# Nanobody design against a Pseudomonas fimbrial-type adhesion protein

The target was a fimbrial-type adhesion domain-containing protein from Pseudomonas. Its binding site consisted mostly of loops, with some strand and helix residues, and offered an adjacent phenylalanine and proline amid many small polar side chains.

Target sequence: MKRQIIAVSLLMVASSVQFANAAASDGTINFTGAITAETCTINVNNNGSSPSVILPTVSTAGMNAVGLTKGSTALNFALTACTGTASNASVFFQGGSGITVNGTVANTAPSGVAATGIALQINDSGNFPVTIGSSNQLTSSLTPIANGNASMAYTVQYVTTNPAPTAGKFAGAVMYSINYQ

Starting nanobody (VHH): EVQVVESGGGLVQPGGSLRLSCAASGFSFSTVNVMMAWYRQAPGNQHERVAIITYYGSTYYRDSVKGRFTISRDNAKNTGYLQMNSLKSEDTAVYYCATAARPRGDTGNPPVYWGQGTQVTVSS

Co-folded model of the target and the binder:
């Protein structure tokens, strides 16, 4: 469904803004999407659809550059009892408060105890980083739904956001929805 | 207006090299927040991820191109690159660049901008 809608959207090439029109408007924003009746039972790490994921405690040793990762932890989505006609599914991790400008999970632990220079990066099953909130998630990491089931293996890991992170606590959250295609 | 233009594609023999460029325009300030990715699509196939350089500068590659392809960027020029060495016939595809930027700490979902693609053909 979204692949078909995306193809139509791609034909609407960046033609909307040449110069400001003094009479009526500064431009047009087009929205394309779909709502489906598809449903599945969702389990994340076998702990329901909204689990708490425990991350390992890791040392700041060797964390002397931006973009280094530690503590890779499974974040597995099991879809069962799927209804409808969708052929594929993926997880869409939603942007918003608690998400950094770089599409990682922000540390929302209290400032007096929080680790600094650390966020969480989610990687998909191909080990590519997910940019949380980005529409690239709609076309990447598609997993077939077979016999009403799909299994989507993600990982989550600490990632350095500056070259001198400090020790402390980490707390964060991300909302998600299932993208059916 | 943000625009993305790919260049550097062409016909090359197996074992050869190409360097693809992805020039992004429409940004008014320099930042290290630019993400850049390369995708490819051969006829009759789904598009596939080839390489990503994250906002943090970390690089990730599809297993079949590791060691042969190198993604990089020049933030001052808003330009990304894909150096493709030791090309094989299975690398034949249209290559697309995708880029996103978040000016001034915007926390919303950044739009992703795609170019029209550049053809890479590896054949004798």
């Amino acid at each position: 469904m979204k692949r078909q809608i995306i193809a139509v959207s791609l034909l609407m090439v960046a033609s909307s803004v040449q110069f400001a029109n003094a009479a009526a408007s500064d431009g047009t924003i087009n929205f394309t999407g779909a709502i489906t009746a598809e449903t599945c039972t969702i389990n994340v790490n076998n702990n329901g659809s909204s689990p708490s994921v425990i991350l390992p405690t890791v040392s700041t040793a060797g964390m002397n550059a931006v973009g280094l990762t530690k503590g890779s932890t499974a974040l597995n989505f099991a879809l069962t009892a799927c209804t409808g006609t969708a052929s594929n599914a993926s997880v869409f991790f939603q942007g918003g408060s608690g998400i950094t400008v770089n599409g990682t999970v922000a540390n929302t632990a209290p400032s007096g105890v929080a680790a600094t220079g650390i966020a969480l990066q989610i990687n998909d099953s191909g080990n590519f980083p997910v940019t949380i909130g980005s529409s690239n998630q709609l076309t990447s990491s598609l997993t077939p739904i077979a016999n009403g089931n799909a299994s989507m293996a993600y990982t989550v890991q600490y990632v350095t956001t500056n070259p001198a992170p400090t020790a402390g606590k980490f707390a964060g959250a991300v909302m998600y929805s299932i993208n059916y295609q | 207006e943000v625009q993305v233009v790919e260049s550097g594609g062409g016909l090359v023999q197996p074992g050869g090299s190409l360097r693809l460029s992805c020039a992004a325009s429409g940004f008014s300030f320099s930042t290290v927040n630019v993400m850049m990715a390369w995708y490819r699509q051969a006829p009759g196939n789904q598009h596939e991820r080839v390489a990503i350089i994250t906002y943090y500068g970390s690089t990730y590659y599809r297993d079949s191109v590791k060691g042969r392809f190198t993604i990089s960027r020049d933030n001052a020029k808003n330009t990304g690159y894909l150096q493709m060495n030791s090309l094989k016939s299975e690398d034949t595809a249209v290559y697309y660049c995708a880029t996103a930027a978040r000016p001034r700490g915007d926390t919303g979902n950044p739009p992703v901008y795609w170019g029209q693609g550049t053809q890479v053909t590896v054949s004798s």

All structures and changes in binding described here were computed, not measured. Numbering runs sequentially along each chain rather than by an antibody scheme, and residues belong to the binder unless marked as the target's.

In the starting model, framework Arg49 formed a salt bridge with target Asp124, while Ile52 and Tyr60 of CDR2 rested against target Phe128 and Pro129. Tyr56 covered a patch around target Val66, and CDR3 reached target Val101, Gly133 and Asn136. Each variant was made from the template, meaning the best design so far.

1. As a result of p.Thr54Tyr + p.Arg102Ser, much predicted affinity was lost. Thr54 in CDR2 had lain against target Pro129, and Arg102 in CDR3 had touched target Val101 and hydrogen-bonded to its backbone. The variant could not be placed reliably on the target. Crowding by tyrosine or the shorter reach of serine may have been responsible.

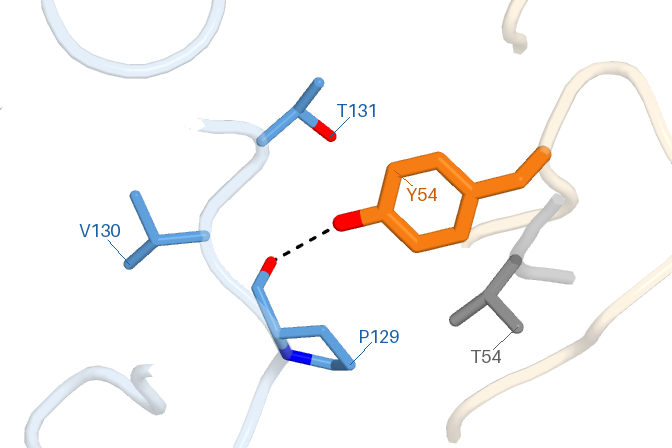
The p.Thr54Tyr mutation, with the old side chain in gray, the new one in orange, and target Pro129, Val130 and Thr131 in blue. These views use one predicted model apiece and draw its polar contacts as dashes; some don't hold up in repeat predictions, and the text doesn't count them.

2. The p.Tyr55Phe + p.Ala100Asp + p.Val112Ala variant was predicted to be a far stronger binder than the template, and replaced it. In CDR3, Ala100 had made no stable contact, whereas Asp100 hydrogen-bonded to target Thr131, Ser134 and Asn136, whose hydroxyl and amide groups suit a carboxylate. Ala112 only grazed target Asn136, where valine had packed, and framework Trp114 gained a hydrogen bond to that residue. Phe55 in CDR2 kept tyrosine's contact with target Asn102. The new polar network was a plausible cause, although no mutation was tested alone.

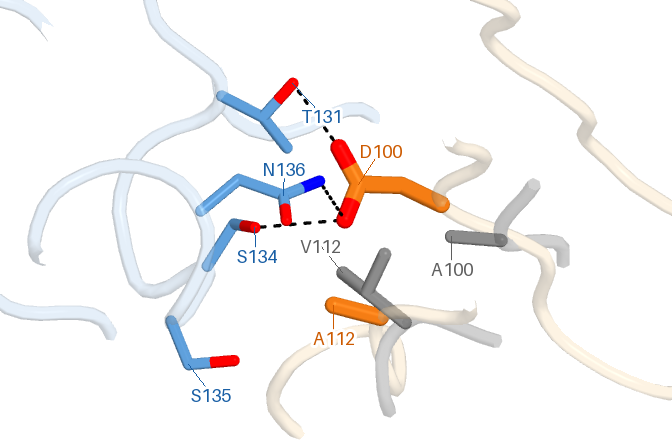
The p.Ala100Asp + p.Val112Ala mutations with target Thr131, Ser134, Ser135 and Asn136.

3. Relative to the template, p.Asn33Asp + p.Ser58Pro made the modelled interaction far weaker. Asn33 in CDR1 had hydrogen-bonded to target Asn102, which Asp33 hardly reached. Pro58 in CDR2 still met target Gly67 but lacked serine's bond to its backbone. Both mutations removed hydrogen-bond donors, which may have mattered. CDR3 also gained bonds to target Gly96 and Ile132 while losing others to target Gly133 and Asn136.

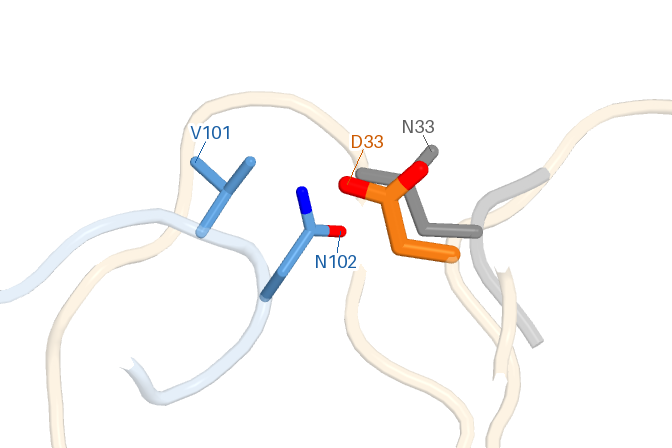
The p.Asn33Asp mutation with target Val101 and Asn102.

4. When p.Thr54Met was made, predicted recognition of the target deteriorated sharply. Methionine packed against target Pro129, which threonine had only brushed in this template, but Ile52 lost its own contact there. The longer side chain may have displaced a better-fitting neighbour, and a new hydrogen bond from Tyr56 to target Gln121 evidently did not compensate.

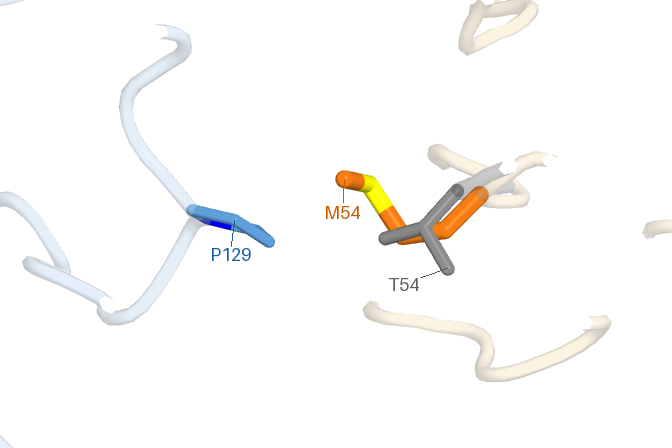
The p.Thr54Met mutation with target Pro129.

5. With p.Thr54Met + p.Ala112Val applied, computed binding was greatly reduced. Met54 again took the place of Ile52 on target Pro129. Val112 restored packing against target Asn136, while Asp100 lost its hold on target Thr131. That loss had not appeared with methionine alone, suggesting that valine disturbed the polar network, though its cost could not be separated from methionine's.

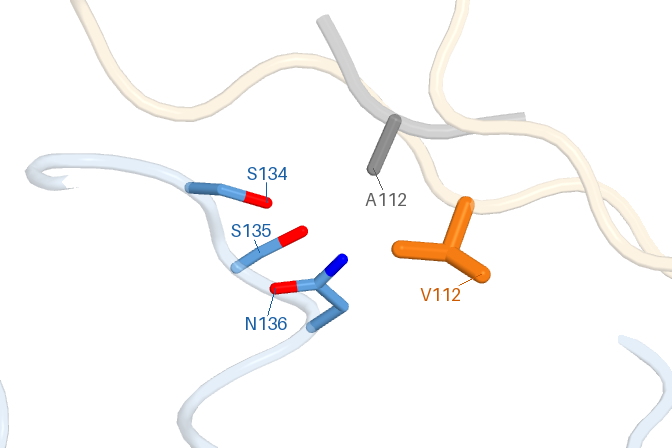
The p.Ala112Val mutation with target Ser134, Ser135 and Asn136.

6. With p.Ser58Asn + p.Tyr61Ile, the modelled complex seemed much more loosely bound. Ser58 had bonded to the backbone of target Gly67, and Tyr61, also in CDR2, had lightly touched target Phe128. No dependable arrangement emerged for the variant. Asparagine may have been too long for a position so near the target backbone, but the loss of the aromatic ring could also have contributed.

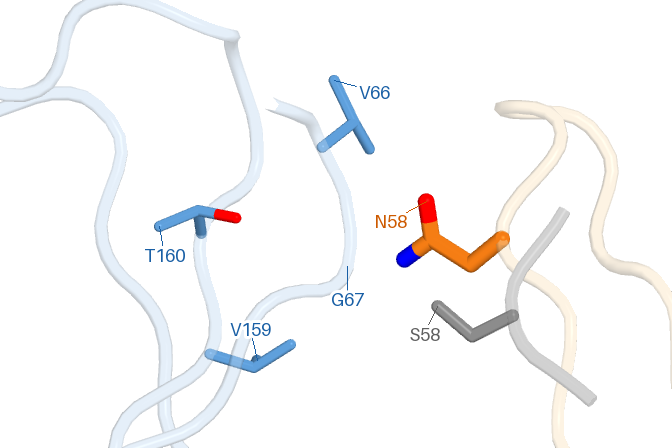
The p.Ser58Asn mutation with target Val66, Gly67, Val159 and Thr160.

7. As a result of p.Ala101Leu, predicted affinity fell steeply. Ala101 in CDR3 had made no lasting contact with the target, and the variant's binding geometry was uncertain, so contacts did not explain the result. Leucine may have altered the loop's shape in this template.

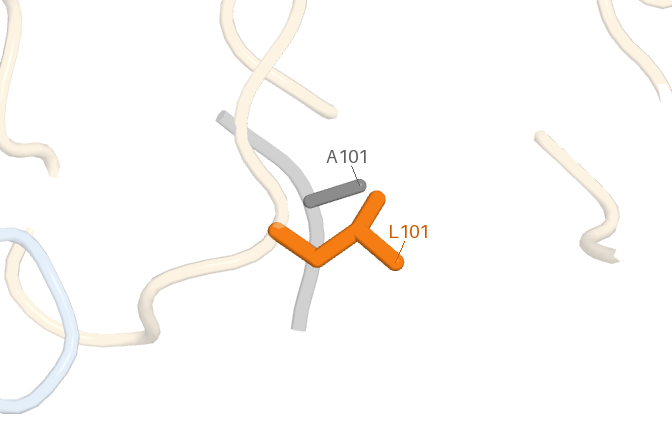
The p.Ala101Leu variant laid onto the template's pose, with no target residue close enough to draw.

8. The p.Pro111Tyr variant was predicted to be a stronger binder than the template, and was carried forward. Neither residue at this CDR3 position consistently touched the target, so any benefit was presumably indirect. Replacing proline frees the backbone, which might have helped the loop settle.

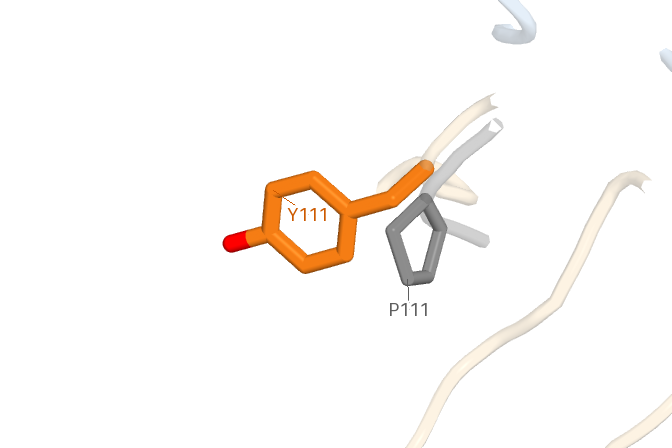
The p.Pro111Tyr mutation, with no target residue near enough to show.

9. Relative to the template, p.Tyr56Gln + p.Ser58Gln + p.Asn109His made the computed interaction far weaker. Tyr56 had spanned target Val66, Gly67, Asn102, Thr104, Val159 and Thr161, hydrogen-bonding to target Thr104. Ser58 had bonded to target Gly67, and Asn109 in CDR3 had rested on target Gly133. The new contacts could not be established. Flexible glutamine was probably a poor substitute for a broad ring, although any of the three mutations could have contributed.

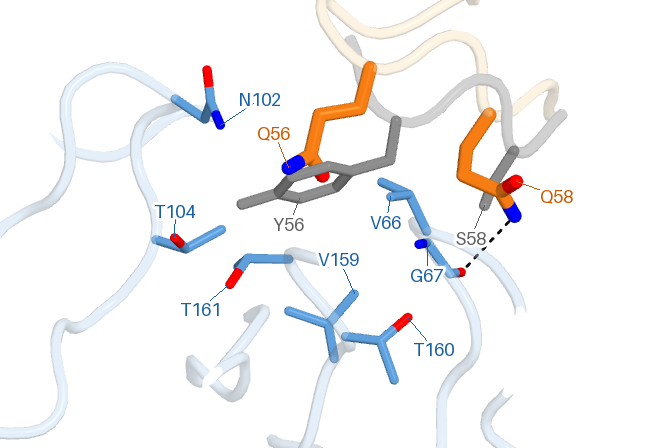
The p.Tyr56Gln + p.Ser58Gln mutations with target residues including Val66, Gly67, Asn102 and Thr104.

10. When p.Asp100Ala + p.Asn109Tyr was introduced, predicted recognition deteriorated greatly. Alanine gave up the hydrogen bonds to target Thr131, Ser134 and Asn136, and Tyr109 lay against target Ser134 instead of target Gly133. Trp114 also lost its bond to target Asn136, and framework Tyr39 its contact with target Ser140. This supported a role for Asp100 without isolating it.

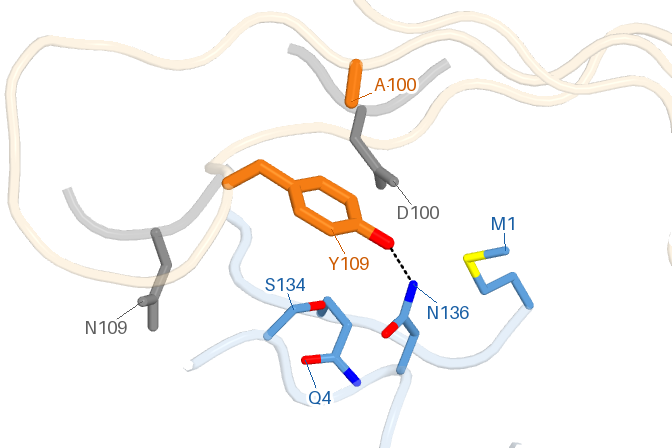
The p.Asp100Ala + p.Asn109Tyr mutations, with the old binder laid onto the new pose, and target Met1, Gln4, Ser134 and Asn136.

11. With p.Thr54Arg + p.Tyr56Leu + p.Arg102Thr applied, expected binding was much reduced. The original residues had engaged target Pro129, the patch around target Val66, and target Val101, respectively, and no trustworthy model of the new complex was obtained. Added bulk at 54, a missing ring at 56 and shorter reach at 102 were all possible causes.

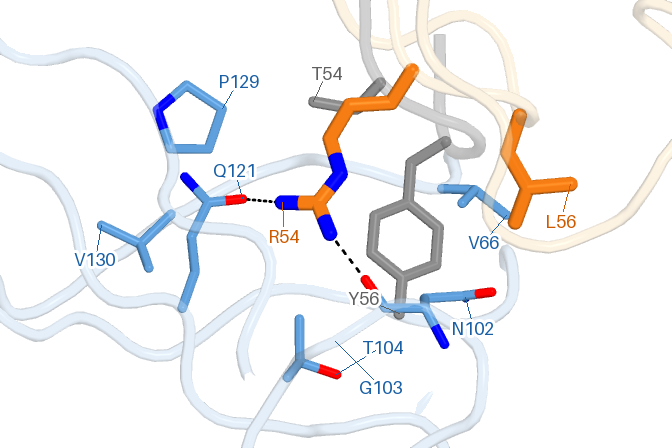
The p.Thr54Arg + p.Tyr56Leu mutations with target residues including Val66, Asn102, Thr104 and Pro129.

12. With p.Phe55Tyr + p.Asp106Ser, the modelled complex seemed about as tightly bound, and the template was kept. Tyr55 touched target Asn102 more lightly than phenylalanine had, and CDR3 position 106 only skimmed target Val101 either way. Tyr56 shifted its hydrogen bond from target Thr104 to target Asn102. Framework Gln46 gained contacts with target Asn88 and Leu142 as CDR2 lost some packing, so gains and losses may have cancelled.

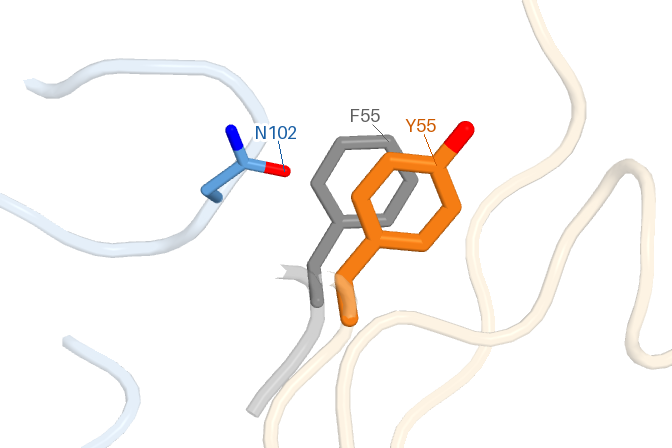
The p.Phe55Tyr mutation with target Asn102.

13. As a result of p.Tyr60Phe + p.Tyr61His + p.Gly105Ala, predicted affinity declined. Phe60 stayed against target Phe128 and Pro129 but, lacking a hydroxyl, lost the hydrogen bond to target Gln121. Position 61 remained marginal to target Phe128, and CDR3 position 105 had no regular contact before or after. The missing bond was the simplest explanation, though Pro110 also parted from target Ser134.

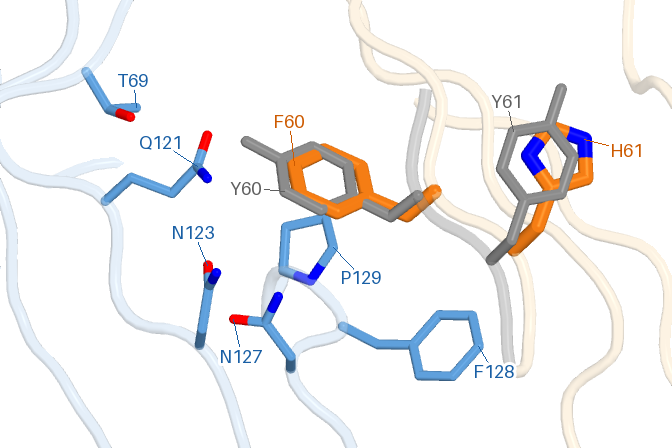
The p.Tyr60Phe + p.Tyr61His mutations with target residues including Gln121, Phe128 and Pro129.

14. The p.Asp100His variant was predicted to be a far weaker binder than the template. Histidine packed against target Thr131 and Asn136 but kept only the bond to the latter, losing those to target Thr131 and Ser134. Tyr39, Pro110 and Trp114 each lost an interaction too. This single mutation suggested that the site preferred a compact carboxylate, which can accept several hydrogen bonds at once.

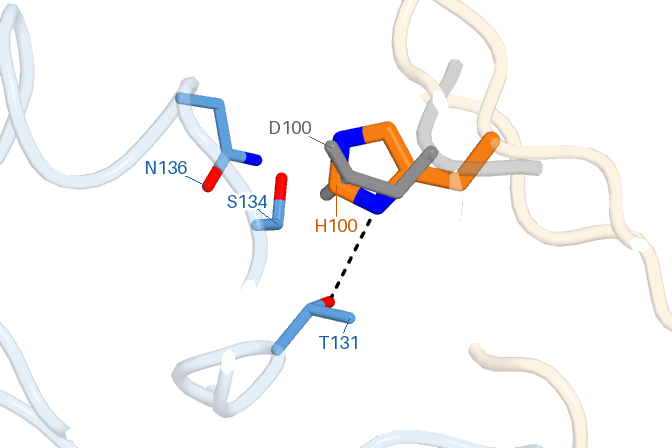
The p.Asp100His mutation with target Thr131, Ser134 and Asn136.

15. Relative to the template, p.Val34Ile + p.Ala101Leu made the predicted interaction stronger, and both mutations were kept. In CDR1, Val34 had made no persistent contact, whereas isoleucine, one carbon larger, reached target Asn102 and Thr131. Leu101, like alanine, had no steady partner. Arg102 gained a hydrogen bond to target Asn102 as Phe55 and Tyr56 withdrew from it, and Thr99 gained a backbone hydrogen bond with target Asn136. Since leucine had fared badly in variant 7, its effect apparently depended on context, perhaps Ile34 or Tyr111.

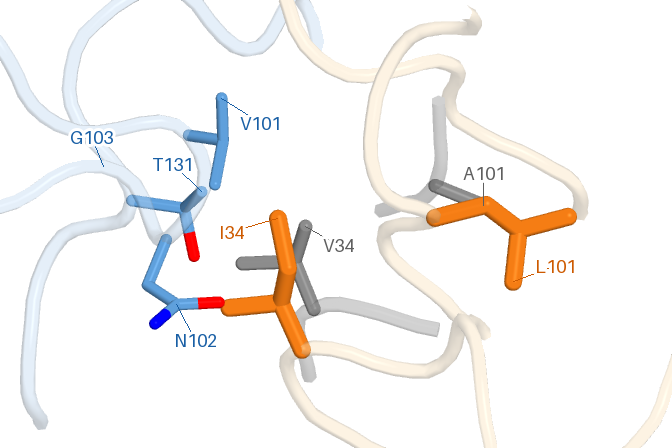
The p.Val34Ile + p.Ala101Leu mutations with target Val101, Asn102, Gly103 and Thr131.

Variant 15 was the best design overall, with a confidently modelled interface and far stronger predicted binding than the start. It carried p.Val34Ile + p.Tyr55Phe + p.Ala100Asp + p.Ala101Leu + p.Pro111Tyr + p.Val112Ala.

Final sequence: EVQVVESGGGLVQPGGSLRLSCAASGFSFSTVNIMMAWYRQAPGNQHERVAIITFYGSTYYRDSVKGRFTISRDNAKNTGYLQMNSLKSEDTAVYYCATDLRPRGDTGNPYAYWGQGTQVTVSS

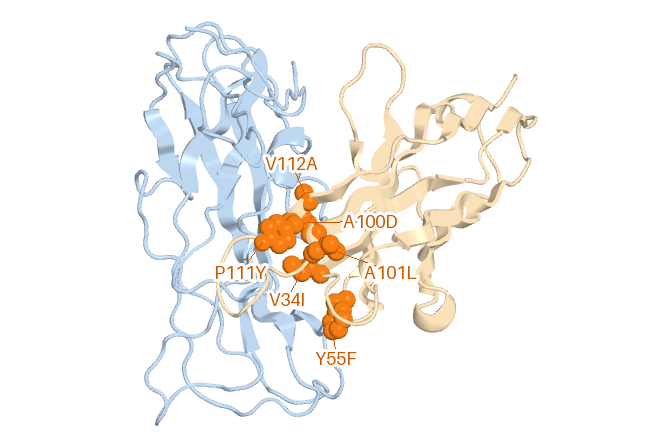
The final complex, with the target in pale blue, the binder in pale orange and side chains that differ from the start as orange spheres.

The predictions favored a binder that enclosed target Phe128 and Pro129 with Arg49, Ile52, Tyr60 and Arg62, while Arg49 paired with target Asp124 and the Tyr60 hydroxyl bonded to target Gln121. They favored aspartate at 100 facing target Thr131, Ser134 and Asn136, accompanied by Trp114 and a small residue at 112. On the less direct evidence of combined mutations, they also favored isoleucine at 34, tyrosine at 56, serine at 58 and a long arginine at 102. Tyrosine was preferred to proline at 111 despite having no steady contact. The changes to avoid, by these predictions, were bulky side chains at 54, replacements for the small hydrogen-bonding Ser58, and loss of the carboxylate at 100.